Scientist: The target is an mRNA interferase from Hyphomicrobiales: MTTTTPAEKRFEPGEVYWVDLDPVVGSEQGGRRPVLILSDESLHRISGRILVCPITSNRQFWPTKVIIPPGCVVSGALLTDQARMLDRARARRYIGRLPDDLTVRVKHRIAAYMGIAPTLEPEAP

The starting nanobody is: EVQLLESGGGEVQPGGSLRLSCAASGFTLSLHSMSWYRQAPGKQREWVSTILRIGFTLYAESVKGRFTISRDNAKNTLYLQMSSLRAEDTAVYYCAANIPRPGTFSDYIYWGQGTLVTVKP

Folding the sequences together gives this model.
């Protein structure tokens, strides 16, 4: 077989993919949505999973959102309180890449929720 | 249908305490981040406190150490315990929930109608 195989696809922090979040339980967030990849290949290789931060199209202020700046490959906000591990096979379509400093800010907020970094003030839209 | 119903507001002297409640229906409160906001007359609505799904709590600097956000998952109810109240805490207090919109990758912020807290001068 001479075509590109899925085994050669690597996920890098800062990349944005459309993913399928179904099935879900109750009022959990489901359906298709863009996610920001937070983890690197070392996690992906040992677990077959990716750590992602879901993106919402709604930029309305909420304390845990990180607003995506204008001009990026996707618009909206990063839902830092909804980061989760997903099977890498759920990543359906590559969308593009967000700025590295944005990815770092998202990681820092998530670290604060685990008590390993100072709590940051909510970002205003 | 998502609904949020606040109660517990009233008049109180400076230094006093109140406990606000927000009864939620149409969704499971513990699966979402929940917030309290407030709006004083003539001012913009401001964020007060948030509790995350995992139980982590966040507070605006102006209320830190005086207000405590909590929830009762069995009653599907959010609380705000307010103590050491000051005149500047006078406002309408709103419960809010950030919940996914079906069929899209968006979300909606649902708001209650508010409950008035008045701290006498």
């Amino acid at each position: 077989m001479t075509t590109t195989t899925p085994a050669e696809k690597r996920f890098e922090p800062g990349e944005v993919y459309w993913v399928d979040l179904d099935p879900v339980v109750g009022s959990e967030q489901g359906g298709r949505r863009p996610v920001l990849i937070l983890s690197d290949e070392s996690l992906h290789r040992i677990s077959g999973r990716i750590l992602v931060c879901p993106i919402t199209s709604n930029r309305q202020f909420w304390p845990t959102k990180v607003i995506i700046p204008p001009g990026c490959v996707v618009s909206g906000a990063l839902l830092t309180d909804q980061a989760r591990m997903l099977d890498r096979a759920r990543a359906r379509r590559y969308i593009g890449r967000l700025p590295d400093d944005l990815t770092v800010r998202v990681k820092h907020r998530i670290a604060a929720y685990m008590g390993i970094a100072p709590t940051l003030e909510p970002e205003a839209p | 249908e998502v609904q949020l119903l606040e109660s517990g507001g009233g008049e109180v002297q400076p230094g006093g305490s109140l406990r606000l409640s927000c009864a939620a229906s149409g969704f499971t409160l513990s699966l979402h981040s929940m917030s309290w906001y407030r709006q004083a007359p003539g001012k913009q609505r401001e964020w007060v406190s948030t509790i995350l799904r995992i139980g982590f709590t966040l507070y605006a600097e102006s209320v830190k150490g005086r207000f405590t956000i909590s929830r009762d998952n069995a009653k599907n109810t959010l609380y705000l315990q307010m103590s050491s109240l000051r005149a500047e805490d006078t406002a309408v207090y709103y419960c809010a929930a950030n919940i996914p919109r079906p069929g899209t990758f968006s979300d909606y912020i649902y708001w209650g109608q508010g409950t008035l807290v008045t701290v006498k001068p």

Where do they meet?

Colleague: Every structure and effect here is predicted, with no binding measurements involved. Numbering runs sequentially along each chain. Target W62, on a loop, sits among nanobody S33, S35, A96, N98 and I109. CDR3 also reaches target R33, T56 to N58 and K65, while CDR2 rests against target Y113, on a helix.

Scientist: What do N98V, F105M and Y108D do in CDR3?

Colleague: N98 lies against target W62, F105 contacts target W18, R33, P34, T56 and S57, and Y108 grazes target N58. The candidate scores far below the starting design. It has no reliable pose; losing the aromatic ring at 105 may contribute.

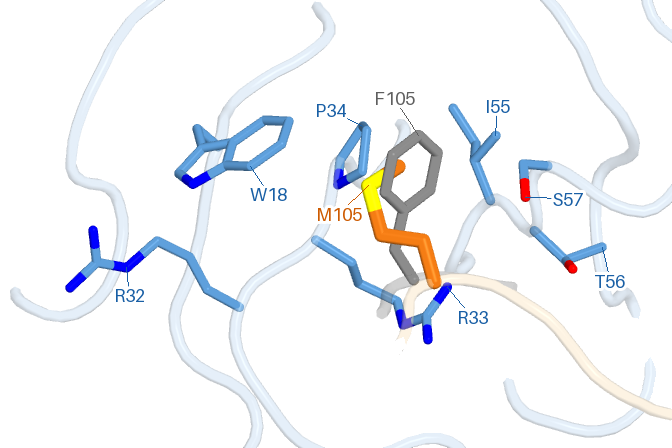
F105M near target W18, R33 and P34, with the old side chain gray, the new one orange and target residues blue. Each close-up shows one of several predicted models, with close polar atoms joined by dashes; the text follows the consensus of the predictions, so the two can differ.

Scientist: And L52N with N98I?

Colleague: L52, in CDR2, rests on target D81 and Y113, and N98 on target W62. The pair is expected to hurt. I98 keeps its contact, but N52 only brushes D81, and nanobody H32 and S33 lose hydrogen bonds to target S27 and D81. A polar residue at 52 probably covers the tyrosine poorly.

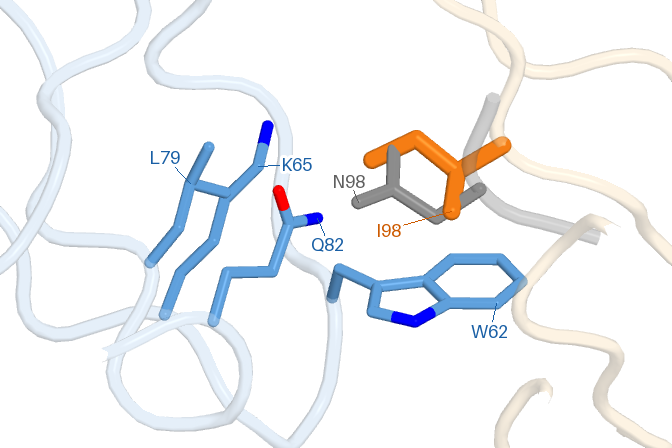
N98I beside target W62, K65 and L79.

Scientist: What about P100S alone?

Colleague: P100, in CDR3, touches target Q29. This candidate scores about level with the parent sequence and is not kept. Serine skims target Q82 and some hydrogen bonds disappear elsewhere, suggesting that neither they nor the proline are essential.

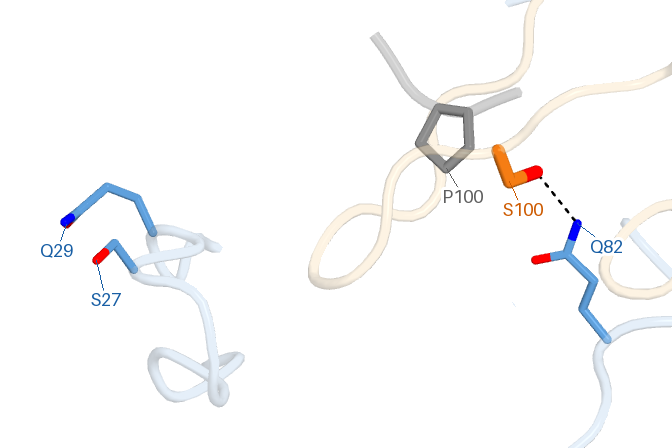
P100S with target S27, Q29 and Q82.

Scientist: How do L31S, N98D and D107S fare?

Colleague: L31, in CDR1, contacts target S27 and E28, and N98 borders target W62. D107, in CDR3, hydrogen-bonds to target T56 and N58 and forms a salt bridge with target K65. This is a far poorer predicted binder. No dependable pose emerges, perhaps because a paired charge is removed while another appears beside the tryptophan.

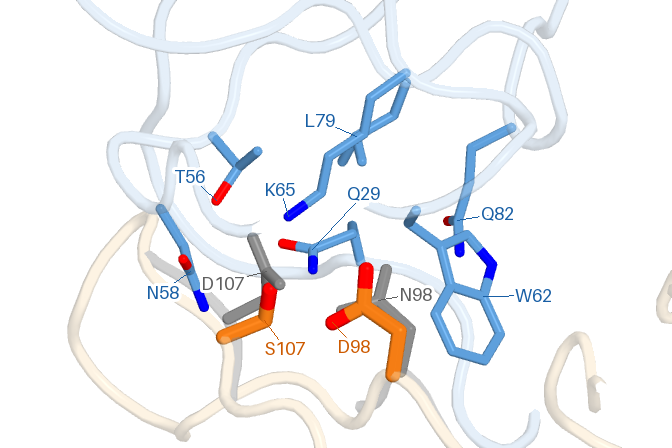
D107S and N98D among target T56, N58, W62 and K65.

Scientist: Suppose S33Y comes with D107E?

Colleague: S33, in CDR1, hydrogen-bonds to target W62 and D81, while D107 pairs with target K65. The combination is expected to hurt greatly, and its placement is uncertain. Glutamate keeps the charge, so its extra length or the tyrosine's bulk may be responsible.

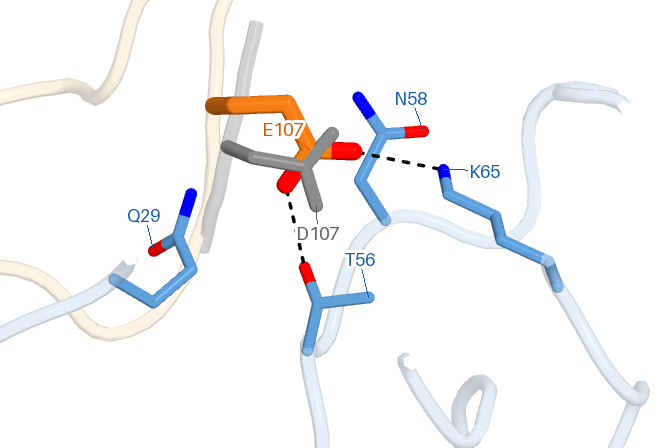
D107E near target T56, N58 and K65.

Scientist: And S33Y with F105V?

Colleague: S33 adjoins target W62, and F105 lies against the patch around target R33. The candidate scores far below the parent sequence. Without a trustworthy pose, I can only infer crowding at 33 or lost packing at 105.

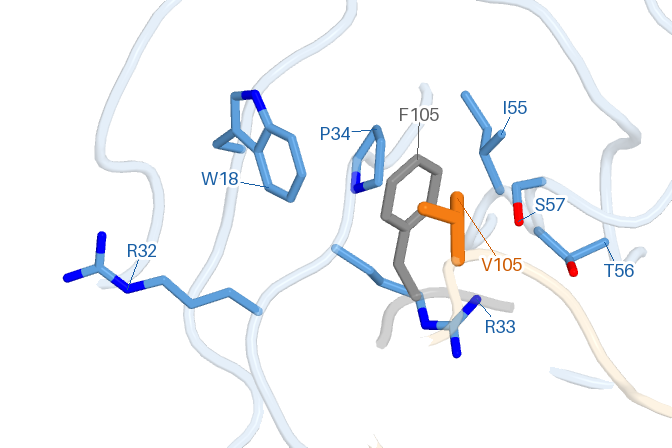
F105V laid onto the parent's pose, near target W18, R33 and P34.

Scientist: What happens with S33T, S35R and N98D?

Colleague: All three original residues, including S35 in CDR1, touch target W62. This is expected to be a much weaker binder. It finds no convincing pose; larger or charged side chains plausibly fit badly around that ring.

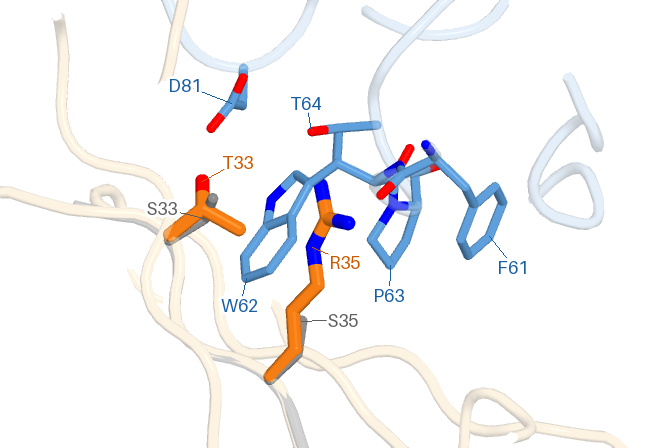
S35R and S33T laid onto the parent's pose, around target W62, P63 and D81.

Scientist: What does A96F do by itself?

Colleague: A96, at the base of CDR3, meets target W62. The substitution is expected to hurt severely. The new contacts are uncertain, but this isolated change suggests that a phenyl ring takes space the tryptophan needs.

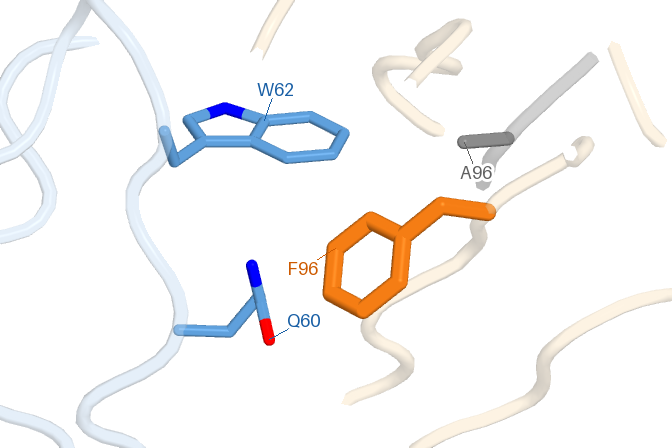
A96F beside target Q60 and W62.

Scientist: How about S35N with N98W?

Colleague: Both original side chains flank target W62. The candidate is a far poorer predicted binder, with no settled pose. Both replacements are larger, so crowding is again plausible.

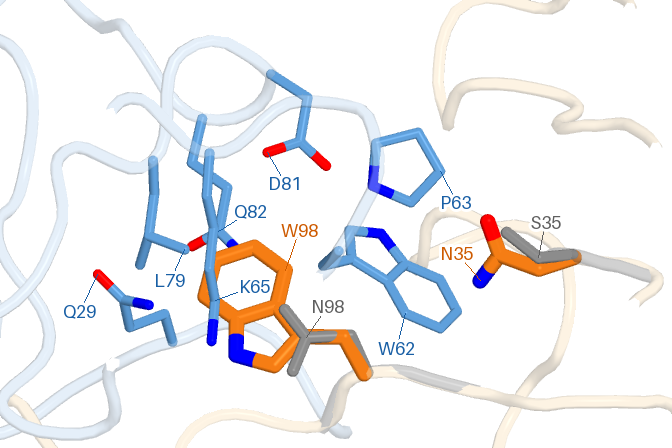
N98W and S35N laid onto the parent's pose, near target W62, P63 and L79.

Scientist: What comes of S106E and D107S?

Colleague: S106, in CDR3, hydrogen-bonds to target S57, and D107 engages target T56, N58 and K65. This scores below the parent sequence. E106 makes only glancing contacts, and S107 keeps just a backbone hydrogen bond to N58. Nanobody Y37 gains a bond to the backbone of target F61, while nanobody H32 leaves target S27. Losing the aspartate's salt bridge and hydrogen bonds is the likely cost.

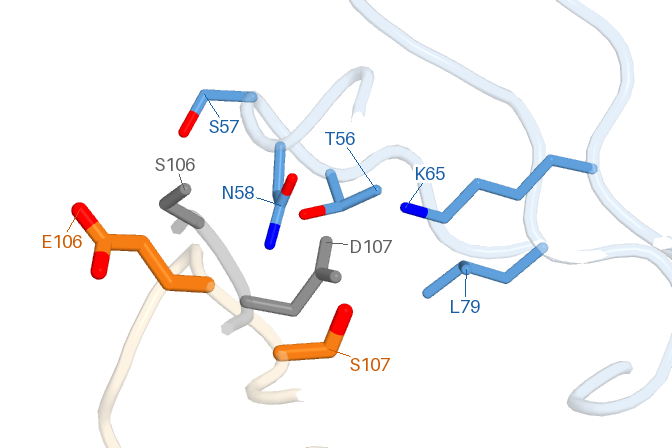
D107S and S106E with target T56, S57, N58 and K65.

Scientist: And F56T, S106D and D107S together?

Colleague: F56, in CDR2, leans on target Y113, while S106 and D107 hold target T56 to N58 and K65. This is expected to be a weaker binder. The new threonine hydrogen-bonds to the Y113 backbone, and D106 to target T56 and S57. Those bonds apparently cannot offset losing the K65 salt bridge and nanobody H32's hold on target S27.

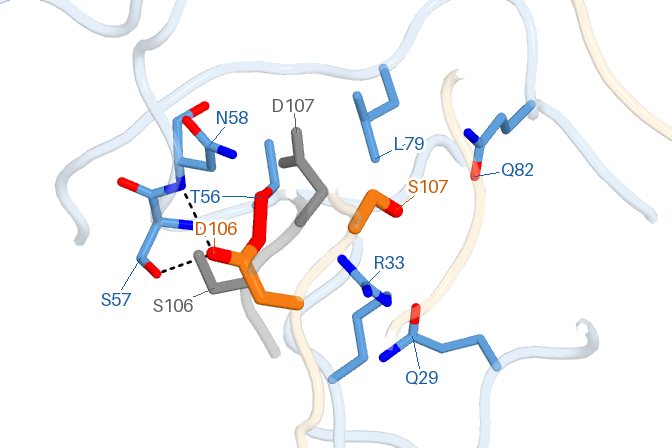
D107S and S106D near target T56, S57 and N58.

Scientist: What about L31E, F56A and D107S?

Colleague: L31 touches target S27 and E28, F56 target Y113, and D107 target T56, N58 and K65. The candidate scores far below the parent sequence and cannot be placed reliably. Repulsion from E28 and reduced packing on Y113 could compound the missing salt bridge.

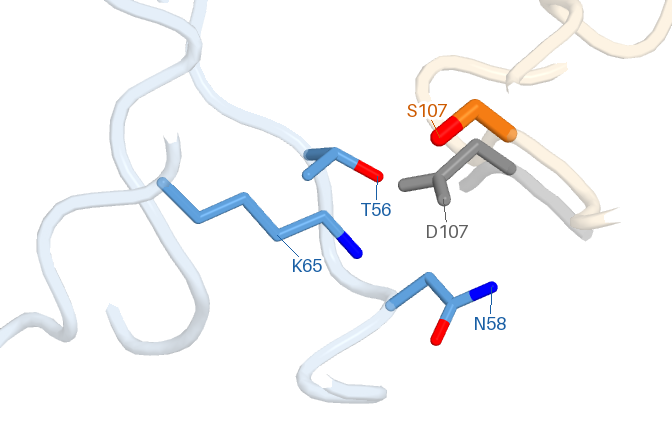
D107S beside target T56, N58 and K65.

Scientist: What does F105W do by itself?

Colleague: F105 contacts target W18, R33, P34, T56 and S57. The substitution is expected to help, and it enters the parent sequence. Tryptophan keeps those partners and the backbone hydrogen bonds to R33 and S57, and adds target I55 and V74. Its broader ring probably covers more nonpolar surface, outweighing a lost backbone bond between nanobody D107 and target T56.

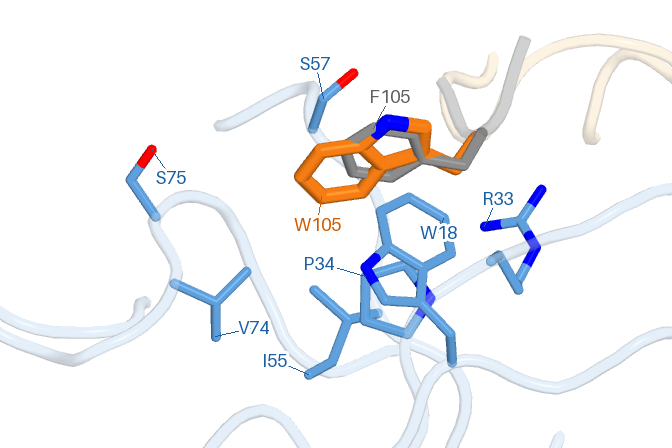
F105W among target W18, R33, I55 and V74.

Scientist: How do L52I and F56S fare?

Colleague: In this parent, L52 touches target T64, D81 and Y113, and F56 touches target A112 and Y113. The candidate is a better predicted binder, so both substitutions carry forward. I52 stays against D81 and Y113, while S56 contacts Y113 and hydrogen-bonds to its backbone. Adding a polar bond while keeping 52 hydrophobic may explain the gain, though neither change is isolated.

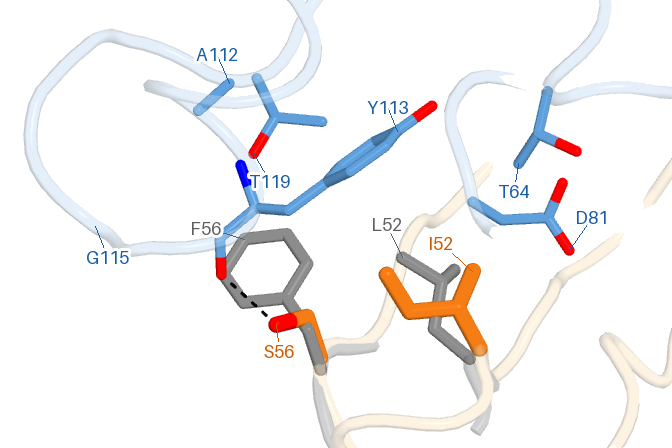
L52I and F56S near target D81, A112 and Y113.

Scientist: What happens with A96P, W105F and D107Y?

Colleague: A96 meets target W62, W105 covers the patch around target R33, and D107 pairs with target K65. These are expected to hurt greatly. P96 still touches W62, but F105 retains only target W18 and R33. Y107 lies against target T56 and L79 without a salt bridge. Reduced packing and the lost charge probably matter, and proline may also strain the backbone.

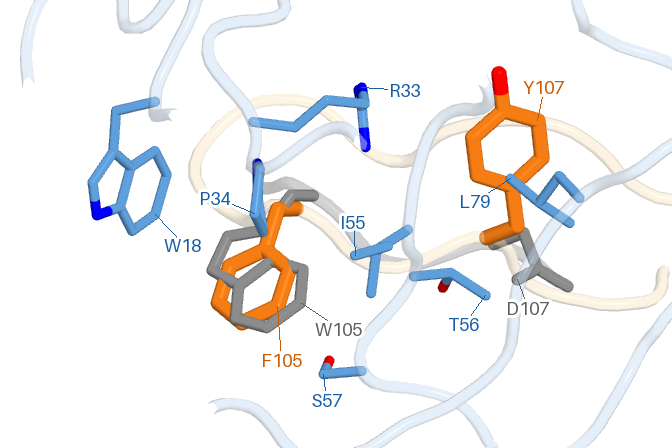
W105F and D107Y with target W18, R33, T56 and L79.

Scientist: And P100V, G103R and S106E?

Colleague: Within CDR3, P100 touches target Q29, G103 has no steady partner, and S106 hydrogen-bonds to target S57. This candidate scores above the parent sequence, and all three are kept. V100 rests on target L79 and Q82, while R103 contacts target V24 and hydrogen-bonds to the backbone of target P23. E106 forms a salt bridge with target R33 and hydrogen bonds with target T56 and S57.

Nanobody W105 trades target W18 for V19 and L21, while nanobody S33 loses its bond to target D81 and nanobody Y37 leaves target F61. The loop seems to settle differently, so no single substitution gets the credit. S106E scores poorly alongside D107S, which hints that the glutamate depends on its neighbours.

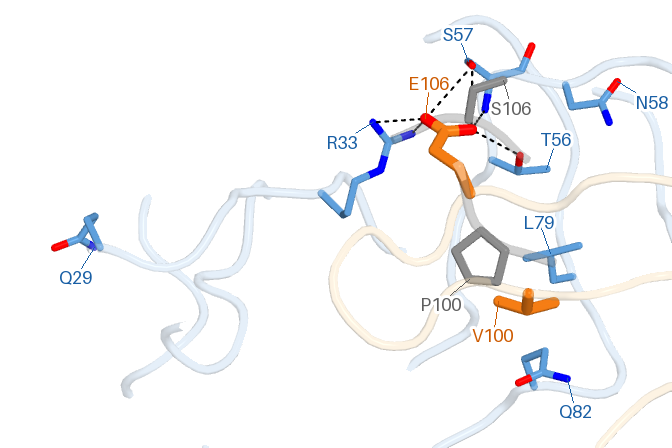
S106E and P100V near target R33, S57, L79 and Q82.

Scientist: Which design comes out best overall?

Colleague: That last candidate, carrying L52I, F56S, P100V, G103R, F105W and S106E, is a far better predicted binder than the start: EVQLLESGGGEVQPGGSLRLSCAASGFTLSLHSMSWYRQAPGKQREWVSTIIRIGSTLYAESVKGRFTISRDNAKNTLYLQMSSLRAEDTAVYYCAANIVRPRTWEDYIYWGQGTLVTVKP

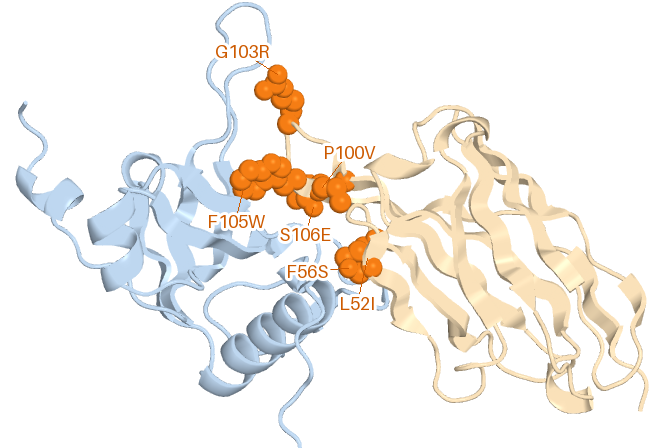
The whole final complex, with the target pale blue, the nanobody pale orange and side chains that differ from the start as orange spheres.

Scientist: So what does this target want from a binder?

Colleague: The predictions favor leaving room for target W62, with compact, uncharged nanobody residues S33, S35, A96 and N98 around it. They favor a large aromatic at 105, where tryptophan ends up against target V19, L21, R33, V35, P54, R84 and L86. They also favor aspartate at 107, facing target K65: every candidate replacing it scores lower, although none changes it alone.

As combinations, they favor hydrophobic I52 with small, polar S56 at target Y113, and nonpolar V100 with basic R103 and acidic E106 in CDR3. They argue against bulk around target W62, most directly at nanobody position 96, and more tentatively against shrinking 105, making 52 polar or giving up the salt bridge at 107.